The starting design was a 67-residue minibinder, modelled against a DUF3892 domain-containing protein from Nitrososphaerota.

Target sequence: MSESKWADFVITAVKRGPGSGKISQVQVHKDLGKSLGQPEIVDKLHVAHNIKKGKKYITVFKISETNWEPGEYVRAFVKDGEAFIRSDDNKVTLDNLGTLPDI

Starting binder: QFALDRLRASPNAARLARMDFDEFRRYLRENDTLESRLVDEAFDEFAFEDSSEEDLYRLAYNFLRSQ

Folding the sequences together gives this model.
Amino acid sequence: MSESKWADFVITAVKRGPGSGKISQVQVHKDLGKSLGQPEIVDKLHVAHNIKKGKKYITVFKISETNWEPGEYVRAFVKDGEAFIRSDDNKVTLDNLGTLPDI
Amino acid sequence: QFALDRLRASPNAARLARMDFDEFRRYLRENDTLESRLVDEAFDEFAFEDSSEEDLYRLAYNFLRSQ
Repeated sequence: MSESKWADFVITAVKRGPGSGKISQVQVHKDLGKSLGQPEIVDKLHVAHNIKKGKKYITVFKISETNWEPGEYVRAFVKDGEAFIRSDDNKVTLDNLGTLPDI
Repeated sequence: QFALDRLRASPNAARLARMDFDEFRRYLRENDTLESRLVDEAFDEFAFEDSSEEDLYRLAYNFLRSQ
């Protein structure tokens, strides 16, 4: 059997809070291997918690209705009393998932 | 349910939210209460390799004072 998953979940869109640049929520799908699950809007803390538990998240970009391309794995950290999620290895206290569209 | 959600619903949440951060941290370190145990659980839920104990106390404090 050949089944290739990118991650446990994919992130396809973000919602940011006003004026802060901080991500408040993300749109996620379960990675089902051959397909993606239904979109679900979840809080950033939910993502950070699941990453701490060992779940893998990757950014995925919709190129066309039939073409989705994987981006980068997502990591999390807690600093100065806030959780952050980033797709790079920079520890700047700002969320950054690249150029995902807004929800 | 996150330990932080349970902390916000705990009997002493309002008292803890009125403390300053240093008092909040000292109270939880020095007393074995439901709230101190919930904060310990939150540490397990959100400690990453670069997280300090102070970062995690501040996460709990900020969460308790929000909403």

The binder lay across a target helix and the neighbouring strands. Its Phe2, Glu45, Phe46 and Phe63 gathered around the target's Leu45, His46 and His49. In a binder loop, Phe48 reached from the target's Lys52 to the strand residues Ala76, Phe77 and Val78, while Asp50 formed a salt bridge with the target's Lys91. The binder's fifth helix ran along target residues 78 to 82.

Nothing was measured: every structure and outcome here came from a prediction model. Each step altered the current lead, initially the starting design, and the residues changed were always the binder's.

The first step put glutamate in place of Asp44, phenylalanine in place of Ala47, tyrosine in place of Asp55 and threonine in place of Leu59. Asp44 had grazed the target's Lys52, and Ala47 had made a backbone hydrogen bond to it. Asp55 had hydrogen-bonded to the backbone of target Asp80, and Leu59 had covered target Val78, Gly81 and Glu82. The variant was predicted to bind more weakly and was dropped. It had no reliable pose, perhaps because the fifth helix lost both a polar anchor and nonpolar surface.

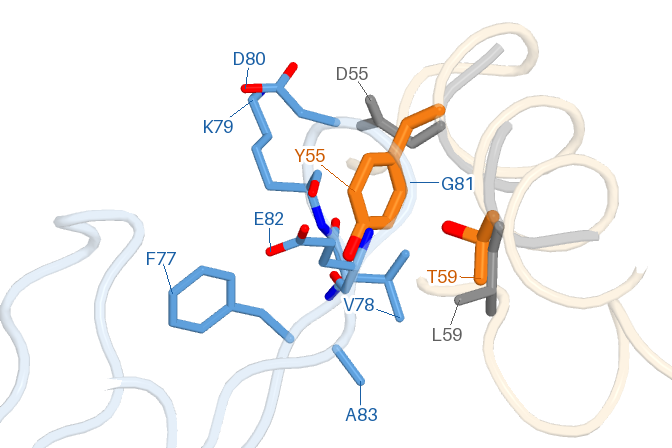
Tyr55 and Thr59 near target residues 77 to 83, overlaid on the earlier pose, with old side chains gray, new ones orange and the target's residues blue. Throughout, dashed lines are the polar contacts of just the one model drawn; some don't hold up in repeat predictions, and the text doesn't count them.

Next came tyrosine in place of each of Phe2, Phe46 and Phe48, with leucine in place of Ala47. The first two rings had shared the target's Leu45 and His49, and the third had spanned its helix and strand. These changes were expected to reduce affinity, so the lead stood. No dependable arrangement emerged. Burying a hydroxyl without a partner is costly, though any of the four changes could have been responsible.

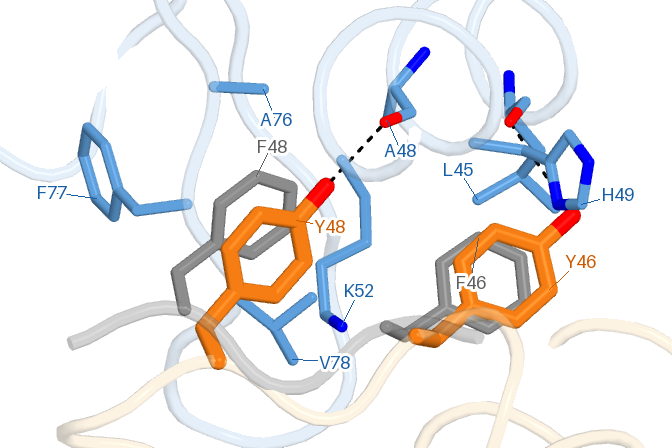
Tyr46 and Tyr48 with target Leu45, His49, Lys52 and Val78.

Step three tried methionine in place of Phe43, in the fourth helix, and aspartate in place of Glu54, in the fifth. Neither had held a steady contact with the target. Tighter binding was predicted, and this became the current lead. The new residues also stayed off the target, but Phe46 now reached target Val78. A small adjustment within the binder may have seated that ring better.

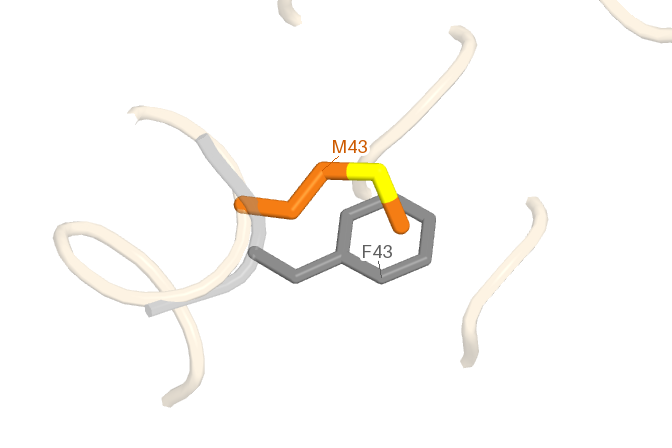
Met43, with no target residue close enough to draw.

The fourth step used threonine in place of Phe2, isoleucine in place of Leu4, aspartate in place of Glu45 and alanine in place of Phe48. Phe2 and Glu45 had leaned on the target's His49, Leu4 had brushed its Leu45, and Phe48 had covered its strand. The result was predicted to bind far more weakly and was set aside. The model could not place it with confidence, plausibly because two large rings had gone.

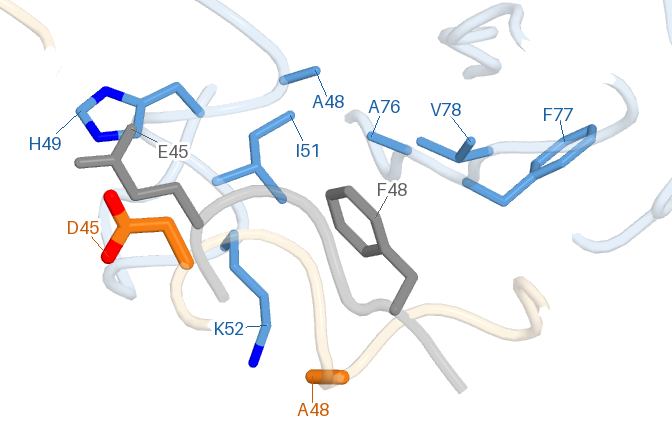
Ala48 and Asp45 overlaid on the earlier pose, near target His49, Lys52 and Val78.

Step five introduced glutamate in place of Asp5, aspartate in place of Ser51, threonine in place of Leu59 and leucine in place of Phe63. In that order, the old residues had skimmed target His46, hydrogen-bonded to the backbone of target Val78, covered its side chain, and rested on target Leu45. A large reduction in affinity was expected, and the lead was retained. The pose became uncertain. Smaller side chains at 59 and 63 probably left the target's nonpolar patches less well covered.

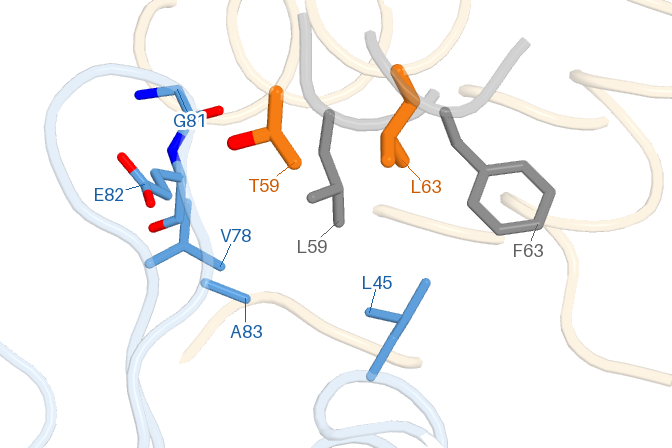
Thr59 and Leu63 with target Leu45, Val78, Gly81 and Glu82.

The sixth step placed tyrosine at both Phe48 and Glu49, tryptophan in place of Ser51 and lysine in place of Asn62. Glu49 had lacked a steady partner, but Phe48 and Ser51 had met the target's Val78, and Asn62 had hydrogen-bonded to the backbone of its Gly81. Predicted binding was much weaker, and nothing was kept. No convincing complex formed; the added bulk may have crowded a loop lying close against the target strand.

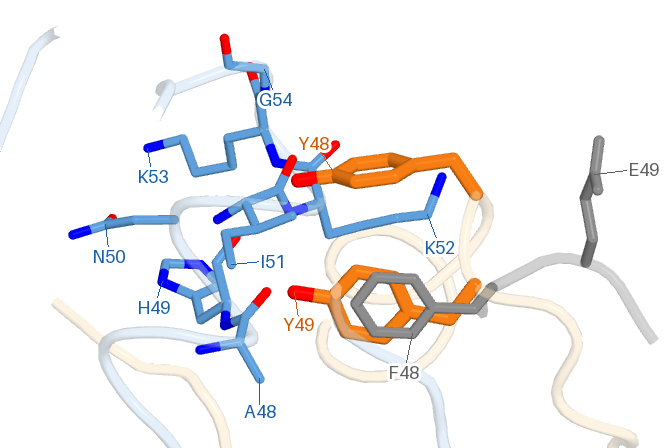
Tyr48 and Tyr49 overlaid on the earlier pose, near target residues 48 to 54.

In step seven, arginine went in place of Phe2, which had lain over target Leu45, His46 and His49, and glutamine in place of Leu56, which had touched target Val78. The pair was expected to reduce affinity and was discarded. The variant's position was unresolved. Both changes brought polar groups to nonpolar contacts, a likely cost.

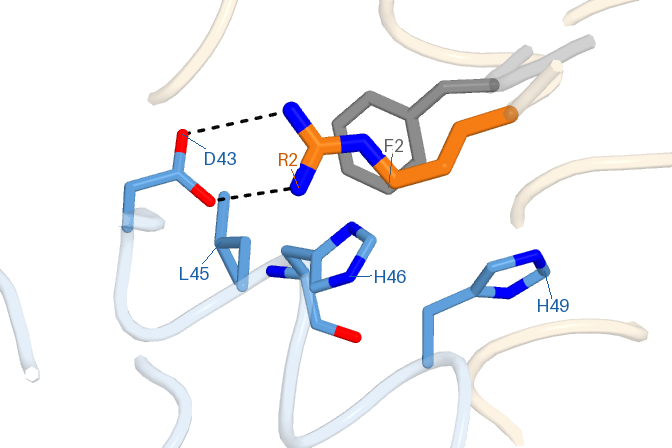
Arg2 with target Asp43, Leu45, His46 and His49.

Step eight combined glutamine in place of Phe46, tyrosine in place of Phe48, leucine in place of Arg58 and serine in place of Leu59. Both rings and Leu59 had converged on the target's Val78, while Arg58 had lain against its Gly81. This design was predicted to bind far more weakly, leaving the lead unchanged. It found no trustworthy pose, as might follow from making the cluster around that valine more polar.

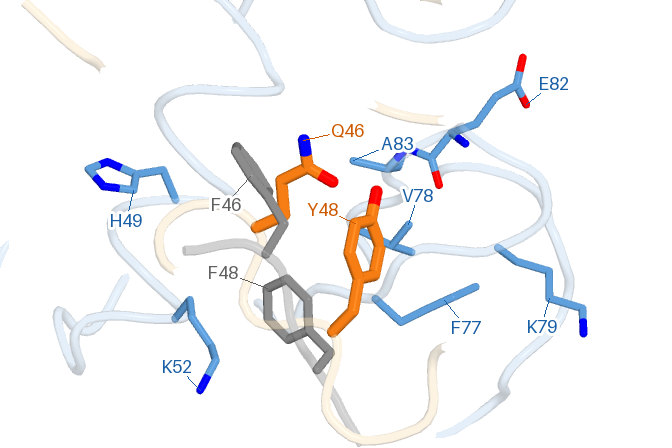
Gln46 and Tyr48 overlaid on the earlier pose, near target His49, Lys52 and Val78.

The ninth step tested glutamate in place of Asp55 and threonine in place of Phe63. Asp55 had sat against target Lys79 and bonded to the backbone of target Asp80, despite their like charges; Phe63 had covered target Leu45. Weaker binding was predicted, and both changes were abandoned. With no secure pose the cause was unclear, but glutamate may have overreached the hydrogen bond, and threonine offered leucine little surface.

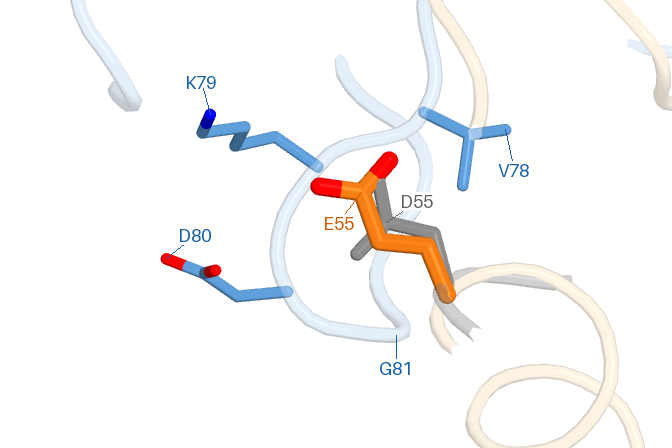
Glu55 with target Val78, Lys79, Asp80 and Gly81.

Step ten brought tyrosine in place of Phe2, arginine in place of Asp44, alanine in place of Ser51 and leucine in place of Tyr61. Phe2 had rested on the target helix, Asp44 had grazed target Lys52, Ser51 had bonded to the backbone of target Val78, and Tyr61 had made no lasting contact. Together they were expected to enhance affinity, and all entered the current lead.

Tyr2 stayed on the target's two histidines and hydrogen-bonded to its Asn50. Ala51 packed against target Val78, and Asp5 gained a hydrogen bond to target His46. Arg44 and Leu61 had no steady partners, and Asp55, Leu56 and Arg58 lost some packing. The new contacts may have outweighed the losses, though no single change could be credited. Tyr2 had also appeared in step two, so its companions evidently mattered.

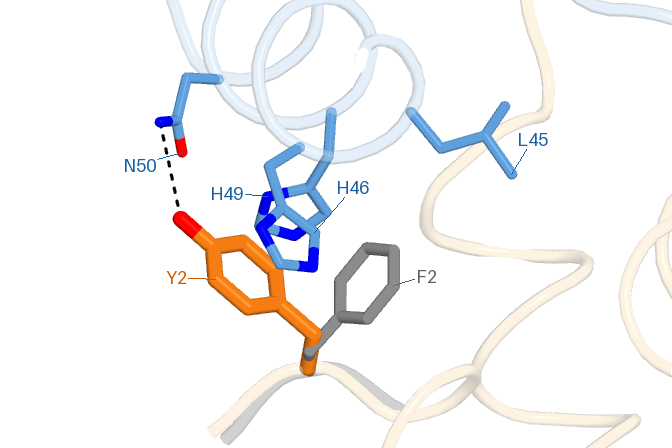
Tyr2 with target Leu45, His46, His49 and Asn50.

The eleventh step put glutamate in place of Asp5, lysine in place of Arg25, valine in place of Leu28 and tyrosine in place of Phe63. Asp5 had bonded to target His46 and Phe63 had covered target Leu45; the other two, in the third helix, had no steady target contact. The variant was predicted to bind more tightly and took over as the lead.

Tyr63 kept the leucine contact. Tyr2 regained target Leu45 and switched its hydrogen bond from target Asn50 to Asp43, while Asp55 returned to target Lys79. Better coverage of the leucine may have helped, but the contacts explained the gain only partly: Glu5 now lay near the like charge of target Asp43, and Phe46 lost target Val78.

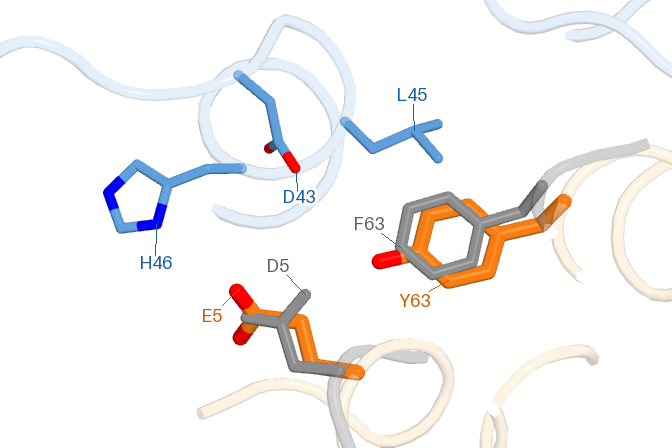
Tyr63 and Glu5 with target Asp43, Leu45 and His46.

Step twelve changed two loop positions, with alanine in place of Ser10, which had no steady target contact, and glycine in place of Ala47, by then only brushing target Lys52. Enhanced affinity was expected, and both were carried forward. Their own contacts were unchanged, but Leu56 recovered target Val78. Glycine's backbone freedom may have let the loop settle, although its effect was not isolated.

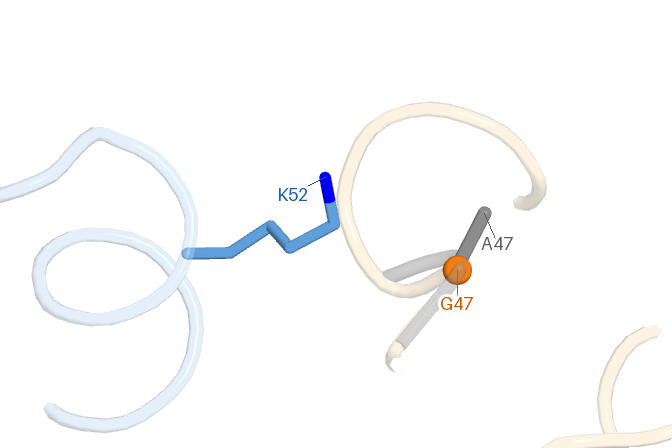
Gly47 beside target Lys52.

In step thirteen, tyrosine went in place of Phe48 and phenylalanine in place of Leu56. Phe48 had nestled among target Ala48, Lys52, Ala76, Phe77 and Val78, and Leu56 had shared that valine. The design was predicted to bind much more weakly, and the lead stayed. No firm pose remained, suggesting little room for a hydroxyl, a second ring, or both.

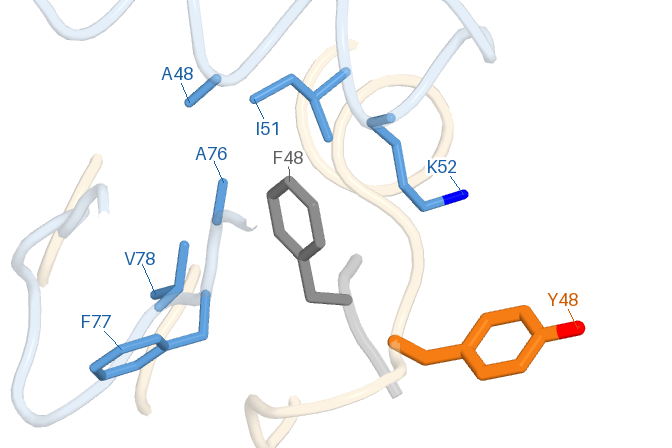
Tyr48 overlaid on the earlier pose, among target Ala48, Ile51, Lys52, Ala76, Phe77 and Val78.

Step fourteen tried methionine in place of Phe48, between the target's helix and strand, and tryptophan in place of Tyr63, on the target's Leu45. Affinity was expected to fall sharply, and neither was retained. The binder could not be reliably positioned. Methionine is nonpolar but lacks a flat ring, so shape may have mattered at 48; tryptophan may also have been too large at 63.

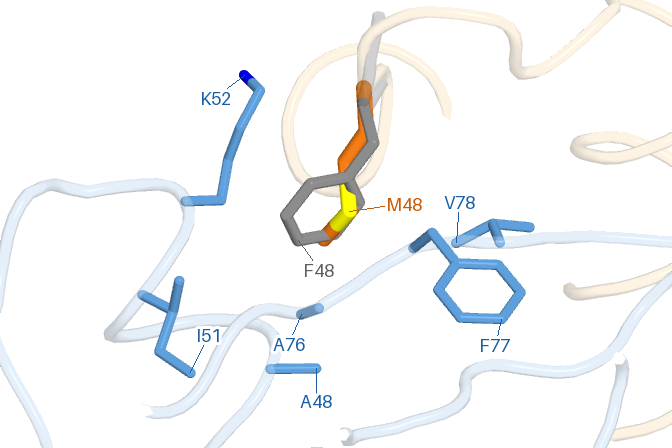
Met48 among target Ala48, Ile51, Lys52, Ala76, Phe77 and Val78.

The fifteenth step used threonine in place of Phe46, which had covered target Leu45, Ala48 and His49, and serine in place of Arg58, which had lain on target Gly81. Far weaker binding was predicted, so the lead held. The pose was again uncertain. Both replacements were probably too short to reach their partners, and both favor helices less.

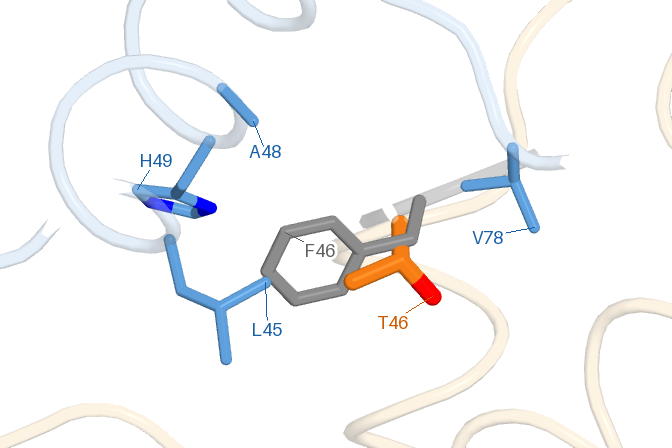
Thr46 with target Leu45, Ala48, His49 and Val78.

Step sixteen introduced serine in place of Tyr2, leucine in place of Gly47, glutamate in place of Phe48 and glycine in place of Glu49. The two rings had made broad contacts with the target, whereas Gly47 had only skimmed its Lys52 and Glu49 had no regular partner. These changes were expected to reduce affinity greatly and were dropped. No credible pose appeared. Losing both rings and putting a charge into a largely nonpolar site was a likely cause.

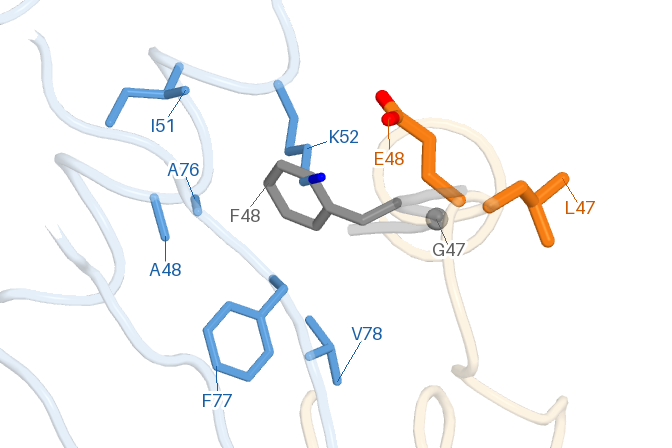
Glu48 and Leu47 near target Lys52, Ala76, Phe77 and Val78.

Step seventeen put tryptophan in place of Glu45, which had leaned on target His49, and tyrosine in place of Arg58, which had leaned on target Gly81. The variant was predicted to bind far more weakly and was not adopted. Its placement was doubtful. Broad rings may have fitted poorly where flexible, charged side chains had lain.

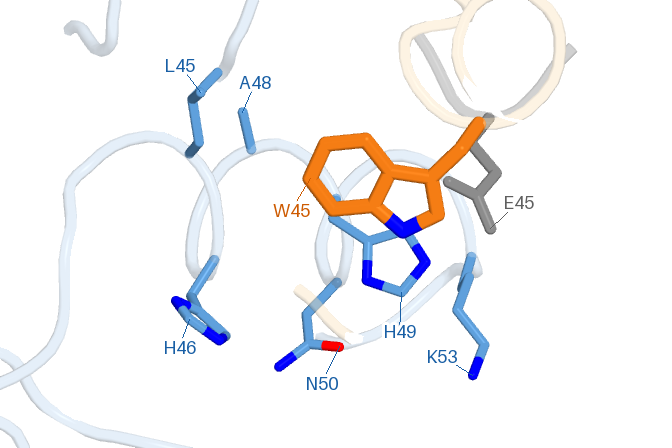
Trp45 overlaid on the earlier pose, near target His46, His49, Asn50 and Lys53.

The eighteenth step brought glutamate in place of Tyr2, tyrosine in place of Phe46, aspartate in place of Gly47 and glutamine in place of Arg58. The rings had shared target Leu45 and His49, Gly47 had brushed target Lys52, and Arg58 had met target Gly81. Reduced affinity was expected, and the lead was kept.

Tyr46 preserved its packing and hydrogen-bonded to the backbone of target Leu45, Asp47 formed a salt bridge with target Lys52, and Gln58 stayed on target Gly81. However, Glu2 made no steady contact, Phe48 lost target Ala48, and Leu56 lost target Val78. The added polar bonds apparently did not repay the lost packing.

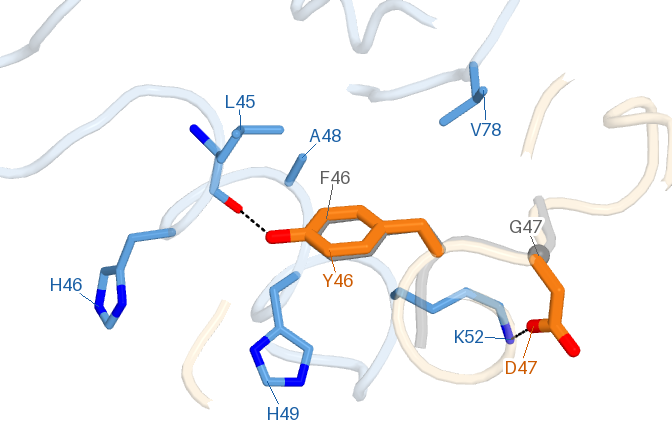
Tyr46 and Asp47 with target Leu45, Ala48, His49 and Lys52.

Step nineteen tested phenylalanine in place of Glu5, by then without a steady partner, and serine in place of Asp50, which had paired with target Lys91. The variant was predicted to bind more weakly and was set aside. Phe5 found no stable contact, and Ser50 only grazed target Phe77 and Val78. Loss of the salt bridge was the likeliest explanation.

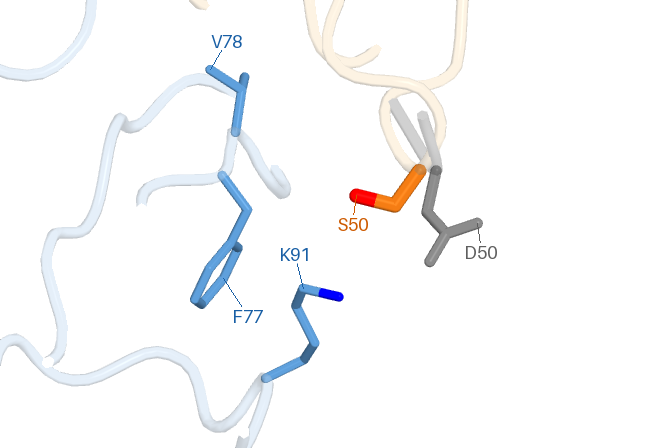
Ser50 with target Phe77, Val78 and Lys91.

The best design was therefore the lead from step twelve, which accumulated the changes from steps three, ten, eleven and twelve. It had a confidently modelled interface and was predicted to bind far more tightly than the start.

Final binder: QYALERLRAAPNAARLARMDFDEFKRYVRENDTLESRLVDEAMREFGFEDASEDDLYRLALNYLRSQ

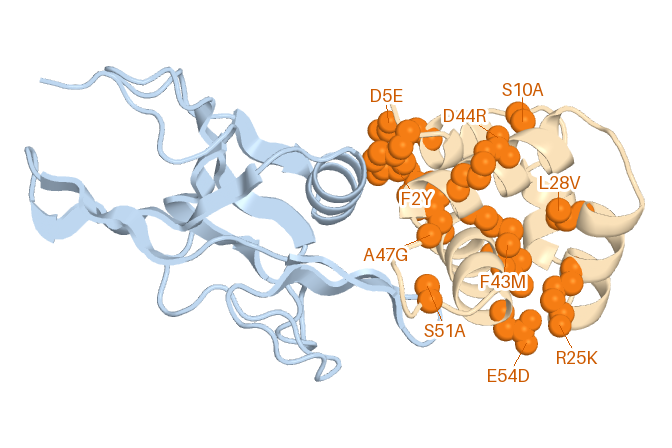
The whole final complex, with the target pale blue, the binder pale orange and side chains that differ from the start as orange spheres.

For this target, the predictions favored aromatic cover of the helix bearing Leu45, His46 and His49, supplied by the binder's Tyr2, Phe46 and Tyr63. They also favored phenylalanine at binder position 48, between that helix and the strand; every variant that replaced it fared worse, even with tyrosine or methionine. Along target residues 78 to 82, they favored a small Ala51 and leucines at 56 and 59. The binder's polar support came from Asp50 pairing with target Lys91, Asp55 and Asn62 bonding to the target backbone, and the flexible Glu45 and Arg58 lying against the surface.

The predictions disfavored small or charged replacements for the binder's rings, polar residues in place of those leucines, and extra bulk at 45, 51, 56 or 58. Because changes always came in groups, these preferences remained inferences, but the favored designs all preserved the aromatic and leucine side chains at the heart of the interface while making modest adjustments around them.